# A minibinder against an actinomycete NUDIX protein

The target is a NUDIX domain-containing protein from Actinomycetes.

Target sequence: MWLRTVSHFPAYRGGMRTESAEFLAALPRKRMGSGALFVDESDRILLVEPTYKDHWEFPGGVVEADESPYATAVREIQEELGMAVTLGPLLVLDWIPPRGDHSEGVMLLFDGGVLTARTAAAIELQAEELRSWAWSDDAEIAQRLPDFMTRRALAARRARKLGATAYLEYGFPVG

Starting binder, 63 residues: MSSILRKLKEELGISKDDAAEFLEDFGKDPEAALAKILKKYGWSDDSEKSKALRQAMDDRLFF

Here is the predicted structure of the unmutated complex.
């Protein structure tokens, strides 16, 4: 039962020694975040304003141990917005390089789809963490988000229209 | 995100009211907010609780 990632199994185990807990603990890991892109009928995106930072963000959060990124996005949206959702496909995977003393990570955004005015009116914001939420047009996206997250937002919206998934590094398309 | 409020409450034992205040304070001056809550809870800078708090905030701010 040393396989913490056990839905996953080595593809080949025939001639291999059993991996020690110390070896597995030493493997490189990346922290992950997960959220969703919601749009309205005017193709504006839903952003939330945290109390603890000076810029806005997508609904979502940090992926917990033994939790899939999809499950994380669903859980965080319930916690932050009071909404039970079924999310569509992955729109973006964005590798974020280390910055100063802050280690690398990976952010995933799933398709939240079009949120009607009626559903949006029923949002129950988690006020201890979030100051507000708003539909954001392109100018507001650039104003509310740092540049790399603005690139991520626009790439996610484009991926949704194309029925595609975009791979990004620091918000830049790669490949 | 992992609800940062839930992580502060359940993993670090910070009361709901203290966590909400800490988050608001952190938005204004992160180091002052950290110093204040560490002092209130009696955590030294090098304690496991202090390290976990700093890591939780770093993770939340990164994405």
């Amino acid at each position: 039962m040393w396989l913490r990632t056990v839905s996953h199994f080595p593809a080949y185990r025939g001639g291999m020694r059993t991996e020690s807990a110390e070896f597995l603990a030493a493997l490189p890991r990346k922290r992950m975040g997960s959220g969703a892109l919601f749009v309205d009928e005017s193709d504006r995106i839903l952003l939330v304003e945290p109390t603890y930072k000076d810029h806005w963000e997508f609904p979502g959060g940090v992926v917990e141990a033994d939790e899939s990124p999809y499950a994380t996005a669903v859980r965080e949206i319930q916690e932050e917005l009071g909404m039970a959702v079924t999310l569509g496909p992955l729109l973006v995977l964005d590798w974020i390089p280390p910055r100063g003393d802050h280690s690398e990570g990976v952010m995933l955004l799933f398709d939240g789809g079009v949120l009607t005015a009626r559903t949006a009116a029923a949002i129950e914001l988690q006020a201890e963490e979030l100051r507000s939420w708003a539909w954001s047009d392109d100018a507001e996206i650039a104003q509310r988000l740092p540049d790399f997250m603005t690139r991520r937002a626009l790439a996610a919206r484009r991926a949704r229209k194309l029925g595609a998934t975009a791979y990004l590094e620091y918000g830049f398309p790669v490949g | 995100m992992s609800s940062i409020l839930r992580k502060l409450k359940e993993e670090l034992g910070i009361s709901k009211d203290d966590a909400a205040e800490f988050l608001e304070d952190f938005g204004k001056d992160p180091e002052a907010a950290l110093a204040k809550i560490l002092k209130k809870y009696g955590w030294s800078d090098d304690s496991e609780k202090s390290k976990a708090l700093r890591q939780a905030m770093d993770d939340r701010l990164f994405f």

The site on the target includes acidic residues (E64, E76, E79, E128, E129), a loop bearing Y52, and a largely nonpolar strand surface (G33, V62, I96, M107) beside R31. All structures and outcomes here are computed predictions; none comes from an assay.

Each trial alters the baseline, the best design so far. Mutated residues belong to the binder, and the partners they contact belong to the target.

## Trial 1: S3R, L23Y, F62T, F63L

S3 hydrogen-bonds to target E79 and L23 rests against Y52, while the C-terminal F62 and F63 cover the strand surface. Predicted binding drops sharply. No reliable complex emerges, so the cause is uncertain, though losing both rings plausibly removes much nonpolar contact.

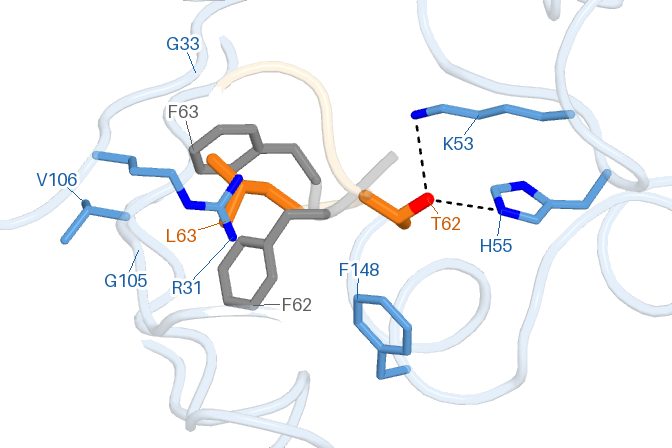
F63L and F62T near target R31, G33 and G105, with old side chains gray, new ones orange and target residues blue. These views use one predicted model apiece and draw its polar contacts as dashes; the text follows the consensus of the predictions, so the two can differ.

## Trial 2: S2R, R6W, F63V

S2 grazes target E79, R6 forms salt bridges with E64 and E79, and F63 lies across the strands. Modelled binding is weaker. R2 pairs with E67 but approaches the positive R75, and W6 finds no lasting partner. V63 reaches only G61 and M107, probably being too small to replace the ring.

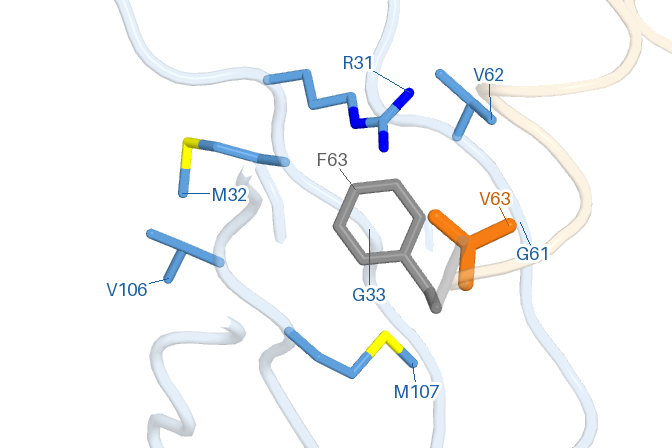
F63V with target R31, G33, G61 and M107.

## Trial 3: M1E, L38F, L61M, F62L

M1 brushes target E79, L38 lies off the interface, L61 meets K53, and F62 extends from R31 to the H102 loop. The mutations produce a predicted gain in binding and become the baseline. M61 keeps K53, and L62 retains only R31, I96 and G105. With E1 peripheral and F38 making no stable contact, the interface does not explain the gain.

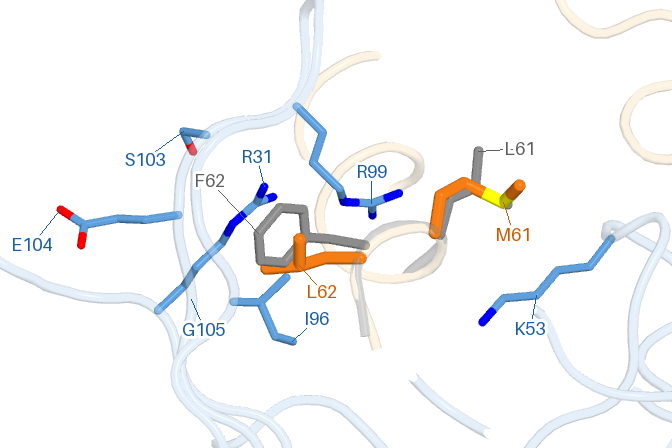
F62L and L61M with target R31, K53, I96 and G105.

## Trial 4: R6N, R60M, M61N, F63L

R6 pairs with target E64, and R60 with E129 while touching Y52. M61 meets K53 and F63 covers the strands. The computed advantage goes heavily to the baseline. The variant has no dependable placement, perhaps because it gives up salt bridges and the terminal ring together.

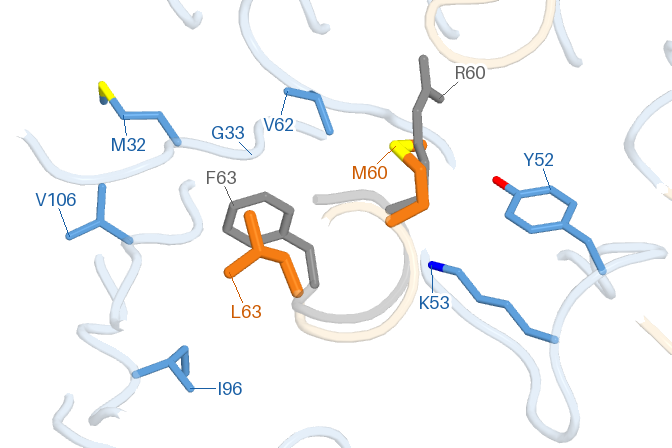
F63L and R60M with target G33, Y52, K53 and V62.

## Trial 5: L5F, R6H, E24L

In the first helix, L5 lies against target E128 and R6 pairs with E64; in the second, E24 pairs with R131. Predicted affinity is lost. F5 adds contact with E129, H6 only skims it, and L24 settles against T51. The extra packing apparently cannot repay the missing salt bridges.

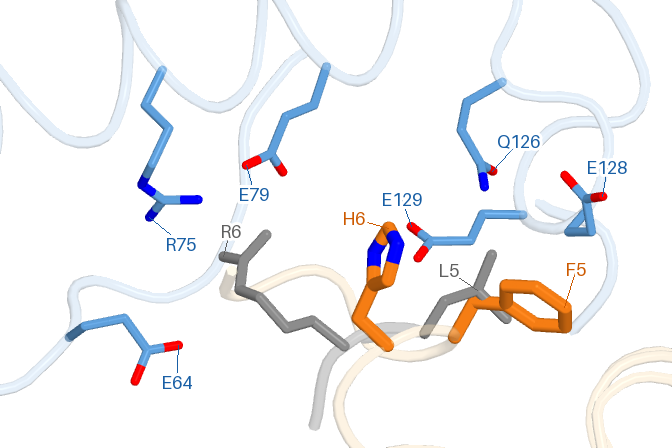
L5F and R6H with target E64, E128 and E129.

## Trial 6: R6Q, F26Y, Q55A

R6 pairs with target E64, F26 touches Y52, and Q55 grazes R31. The variant is predicted to be a poorer binder. Y26 keeps Y52, but Q6 and A55 hold no partner, and binder L62 and F63 both leave I96. Losing the charge pair may contribute.

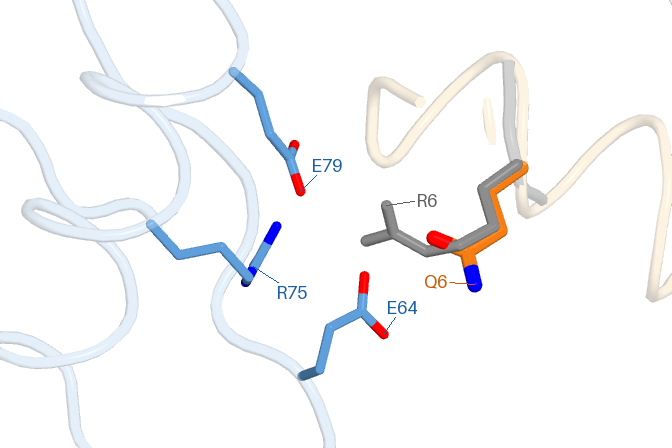
R6Q with target E64, R75 and E79.

## Trial 7: R6K, R60Y, L62M

R6 pairs with target E64, R60 pairs with E129, and L62 rests on R31, I96 and G105. Binding falls steeply in the model. Y60 hydrogen-bonds to E64, while M62 makes only glancing contacts. K6 keeps the charge but loses the bridge, suggesting that arginine's reach and forked tip matter.

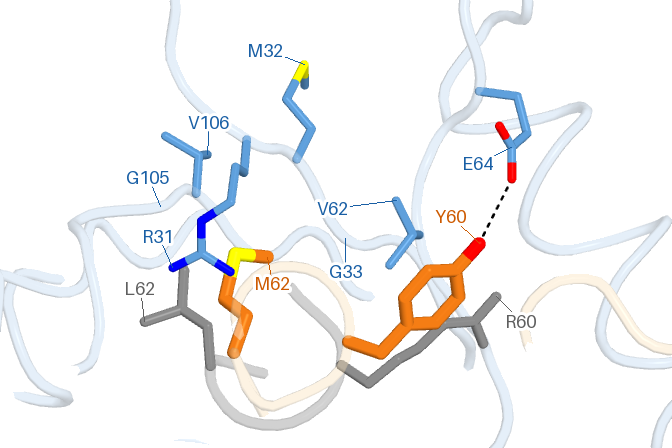
L62M and R60Y with target R31, V62, E64 and G105.

## Trial 8: E1R, L23I, D58G

E1 skims target E79 and Q126, L23 touches Y52, and D58 engages R31 and H102. Computed binding is much weaker. R1 stays peripheral and I23 keeps Y52, but G58 hardly reaches either partner. Glycine removes a salt bridge and may also loosen the fourth helix.

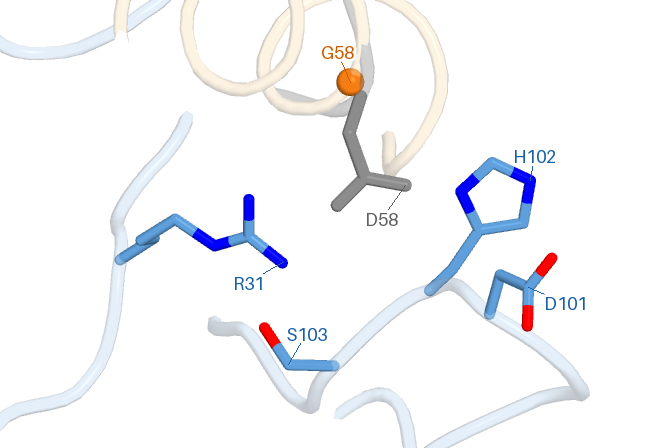
D58G with target R31 and H102.

## Trial 9: S2T, K16S, A19V

S2 hydrogen-bonds to target E129, K16 grazes E128, and A19 has no lasting contact. This set yields a predicted gain and becomes the baseline. T2 keeps the hydrogen bond and adds packing against E76 and E79, while binder E1 gains backbone bonds to R75 and E79. S16 and V19 hardly engage the target, so a better-seated N-terminus is a plausible reason.

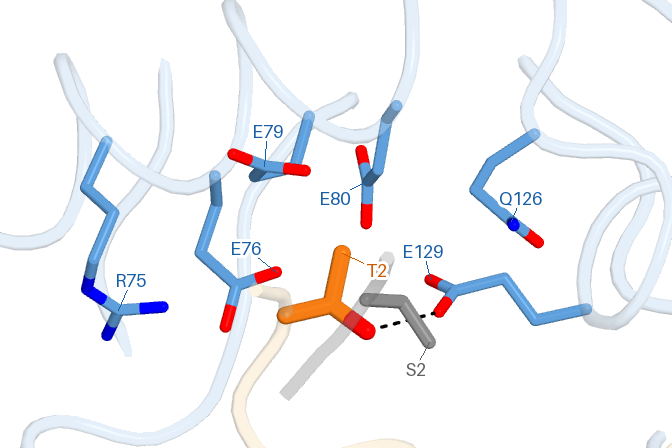
S2T with target E76, E79 and E129.

## Trial 10: E1D, S3Y, G27E, M61H

E1 bonds to target R75 and E79, and S3 to E64 and E76. G27 skims the Y52 loop, and M61 meets K53 and H102. The prediction strongly favors the baseline. No credible complex forms; tyrosine may be too bulky for the serine's polar niche.

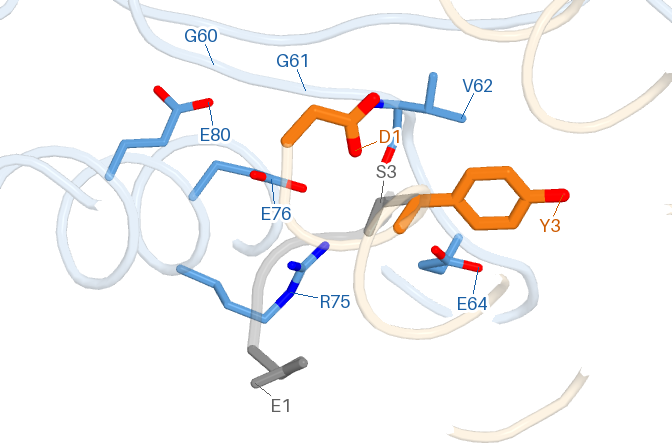
E1D and S3Y near target E64, R75 and E76, with the variant laid onto the earlier design's pose.

## Trial 11: E1R, D59E, R60Q

All three positions bond through their backbones: E1 to target R75 and E79, D59 to R31, and R60 to K53. Modelled affinity is about unchanged, and the baseline stays. These bonds persist and Q60 touches Y52, which probably explains the tolerance.

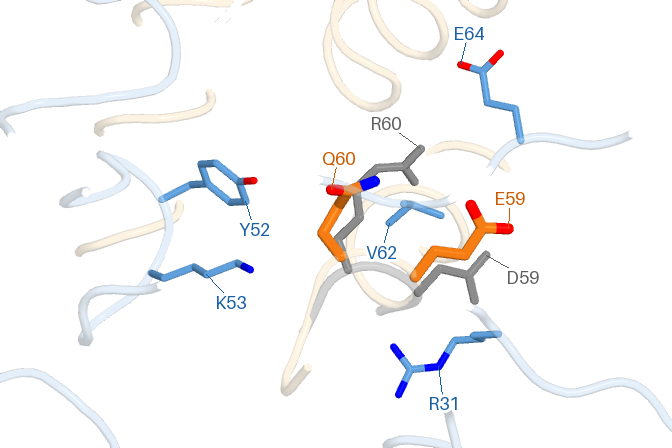
R60Q and D59E with target R31, Y52 and K53.

## Trial 12: S16W, F26L, F63V

S16 brushes target E128, F26 touches Y52, and F63 covers G33, V62 and M107. The variant is expected to be a far poorer binder. Its position is unresolved, so the loss of aromatic packing is only a possible cause.

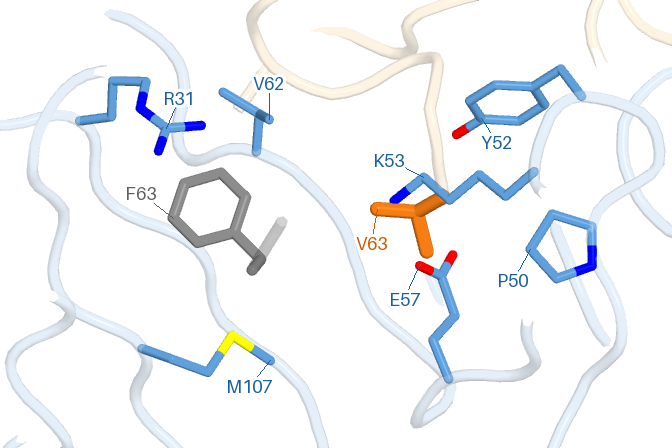
F63V near target R31, V62 and M107, with the variant laid onto the earlier design's pose.

## Trial 13: I4L, L5K, R6N

In the first helix, I4 meets target Y52, L5 meets Q126 and E128, and R6 pairs with E64. Predicted binding drops. L4 adds E129 and K5 pairs with E128, but binder K9 loses its own bridge to E128 and N6 has no partner. The new salt bridge seems merely to replace another, leaving the E64 loss uncompensated.

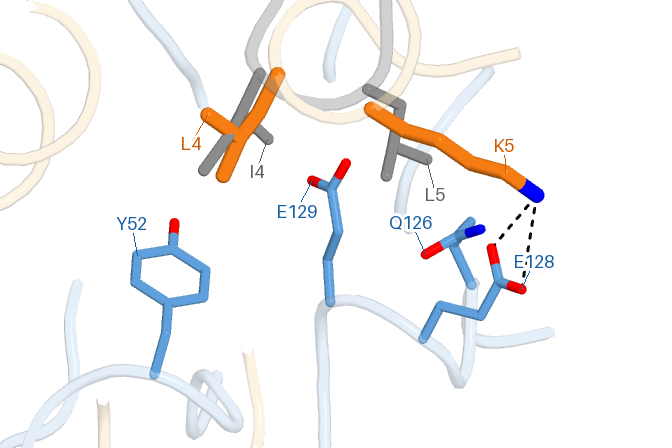
L5K and I4L with target Y52, E128 and E129.

## Trial 14: E1P, I4L, G27R

E1 bonds to target R75 and E79 while sitting near the latter's like charge. I4 meets Y52, and G27 skims that loop. Modelled binding is stronger, and the variant becomes the baseline. P1 keeps the R75 bond without the repulsion, and L4 adds E129. R27 lies along T51, Y52 and K53, bonds backbone to backbone with Y52 and pairs with D54. This new grip probably helps despite nearby R131, though its effect is not isolated.

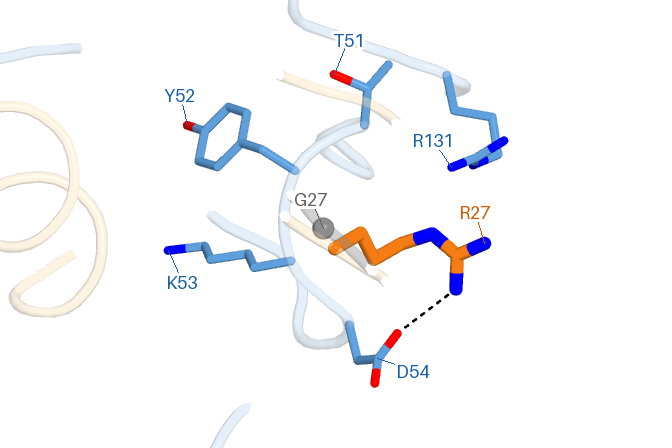
G27R with target T51, Y52, K53, D54 and R131.

## Trial 15: K9Y, L23Q, R60Y

K9 pairs with target E128, L23 touches Y52, and R60 now engages Y52, K53 and E57. The mutations produce a large predicted loss. No trustworthy arrangement emerges, possibly because charge pairing and packing around Y52 are disturbed together.

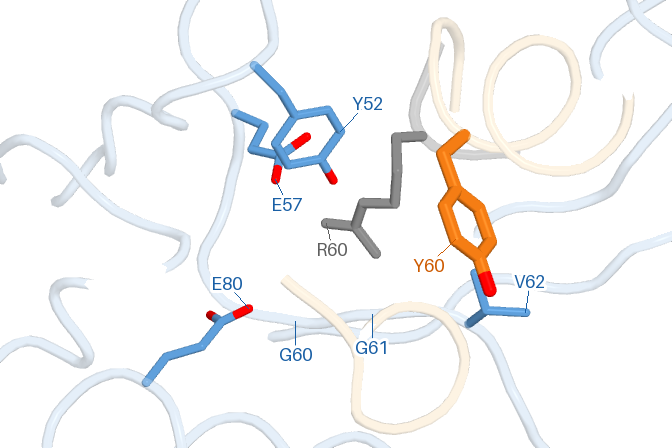
R60Y with target Y52, E57 and V62.

## Trial 16: S3Q, V19L, R60Y

S3 hydrogen-bonds to target V62, E64, R75 and E76, V19 grazes E128, and R60 engages Y52, K53 and E57. The baseline holds a wide computed advantage. Q3 loses R75, L19 has no partner, and Y60 rests only on V62. A rigid ring may fit here less well than a flexible polar chain.

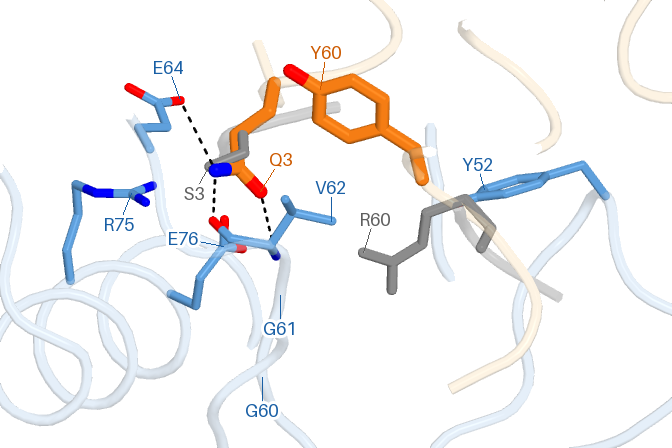
S3Q and R60Y with target Y52, V62, E64 and E76.

## Trial 17: L4I, K9E, E24L

L4 touches target Y52 and E129, K9 pairs with E128, and E24 with R131. Much predicted affinity is lost. I4 keeps its partners, but E9 faces the like-charged E128 and L24 trades its bridge for contact with T51. Poorer charge matching is the likely cause.

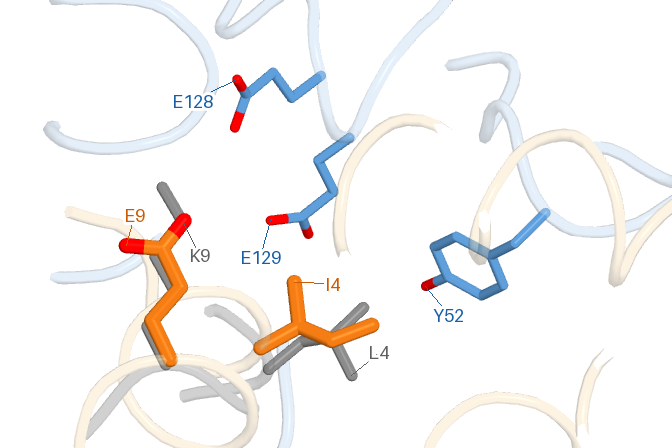
L4I and K9E with target Y52, E128 and E129.

## Trial 18: R27L, D58E, M61D

R27 grips the target's Y52 loop and D54, D58 engages R31 and H102, and M61 meets K53 and H102. The variant is predicted to bind far more poorly. It has no convincing docked position, perhaps because contacts with both loops change at once.

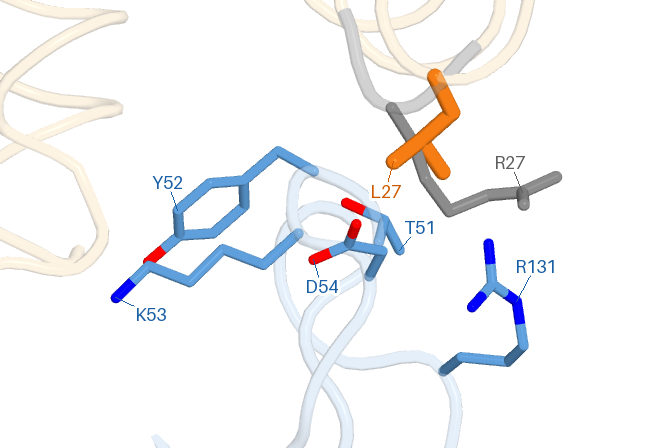
R27L with target Y52, K53 and D54.

## Trial 19: P1A, F26Y, L62N

P1 bonds to target R75, F26 touches Y52, and L62 rests on R31, I96 and G105. Binding holds about steady in the model, and the baseline stays. A1 bonds through its backbone to E76, E80 and E129, Y26 loosens from Y52, and N62 shifts to H102. New contacts may offset the lost packing.

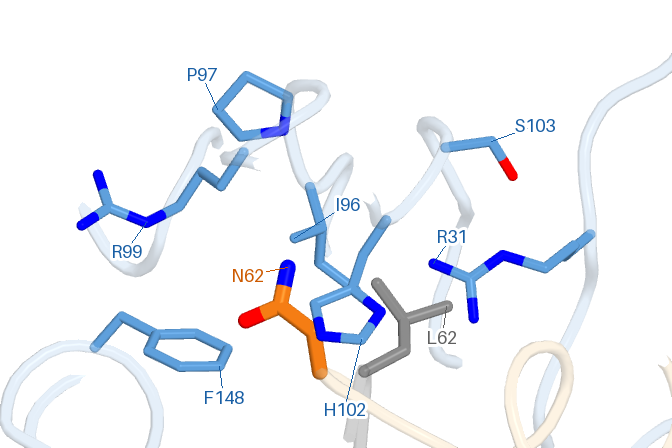
L62N with target R31, I96 and H102.

## The resulting design

The best design comes from trial 14 and carries M1P, S2T, I4L, K16S, A19V, G27R, L38F, L61M and F62L. Its interface is modelled with confidence, and it is predicted to bind far better than the start.

Final sequence: PTSLLRKLKEELGISSDDVAEFLEDFRKDPEAALAKIFKKYGWSDDSEKSKALRQAMDDRMLF

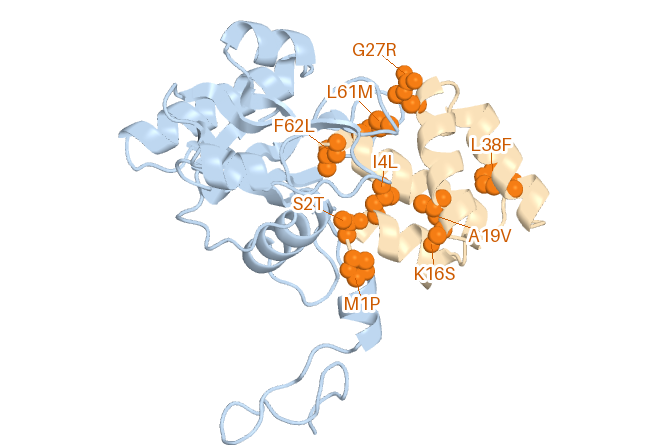
The final complex, with the target pale blue, the binder pale orange and side chains that differ from the start as orange spheres.

## What this target wants

The predictions favor matched charges: binder R6 with target E64, K9 with E128, E24 with R131, R27 with D54, and D58 with R31. Small hydroxyl side chains, binder T2 and S3, suit the acidic patch.

Around target Y52, they favor nonpolar packing from binder L4, L23, F26 and M57, alongside R27 and a flexible polar residue at 60, arginine or glutamine. Binder M61 rests against target K53 and H102, and F63 supplies a ring for the strand surface. Positions 1 and 62 appear more tolerant.

The changes to avoid are replacing binder R6 or L23, shrinking F63, enlarging S3, removing the charge pairs, and placing tyrosine at 60. Each appears only in variants predicted to bind worse, but always with other mutations, so its individual cost remains an inference.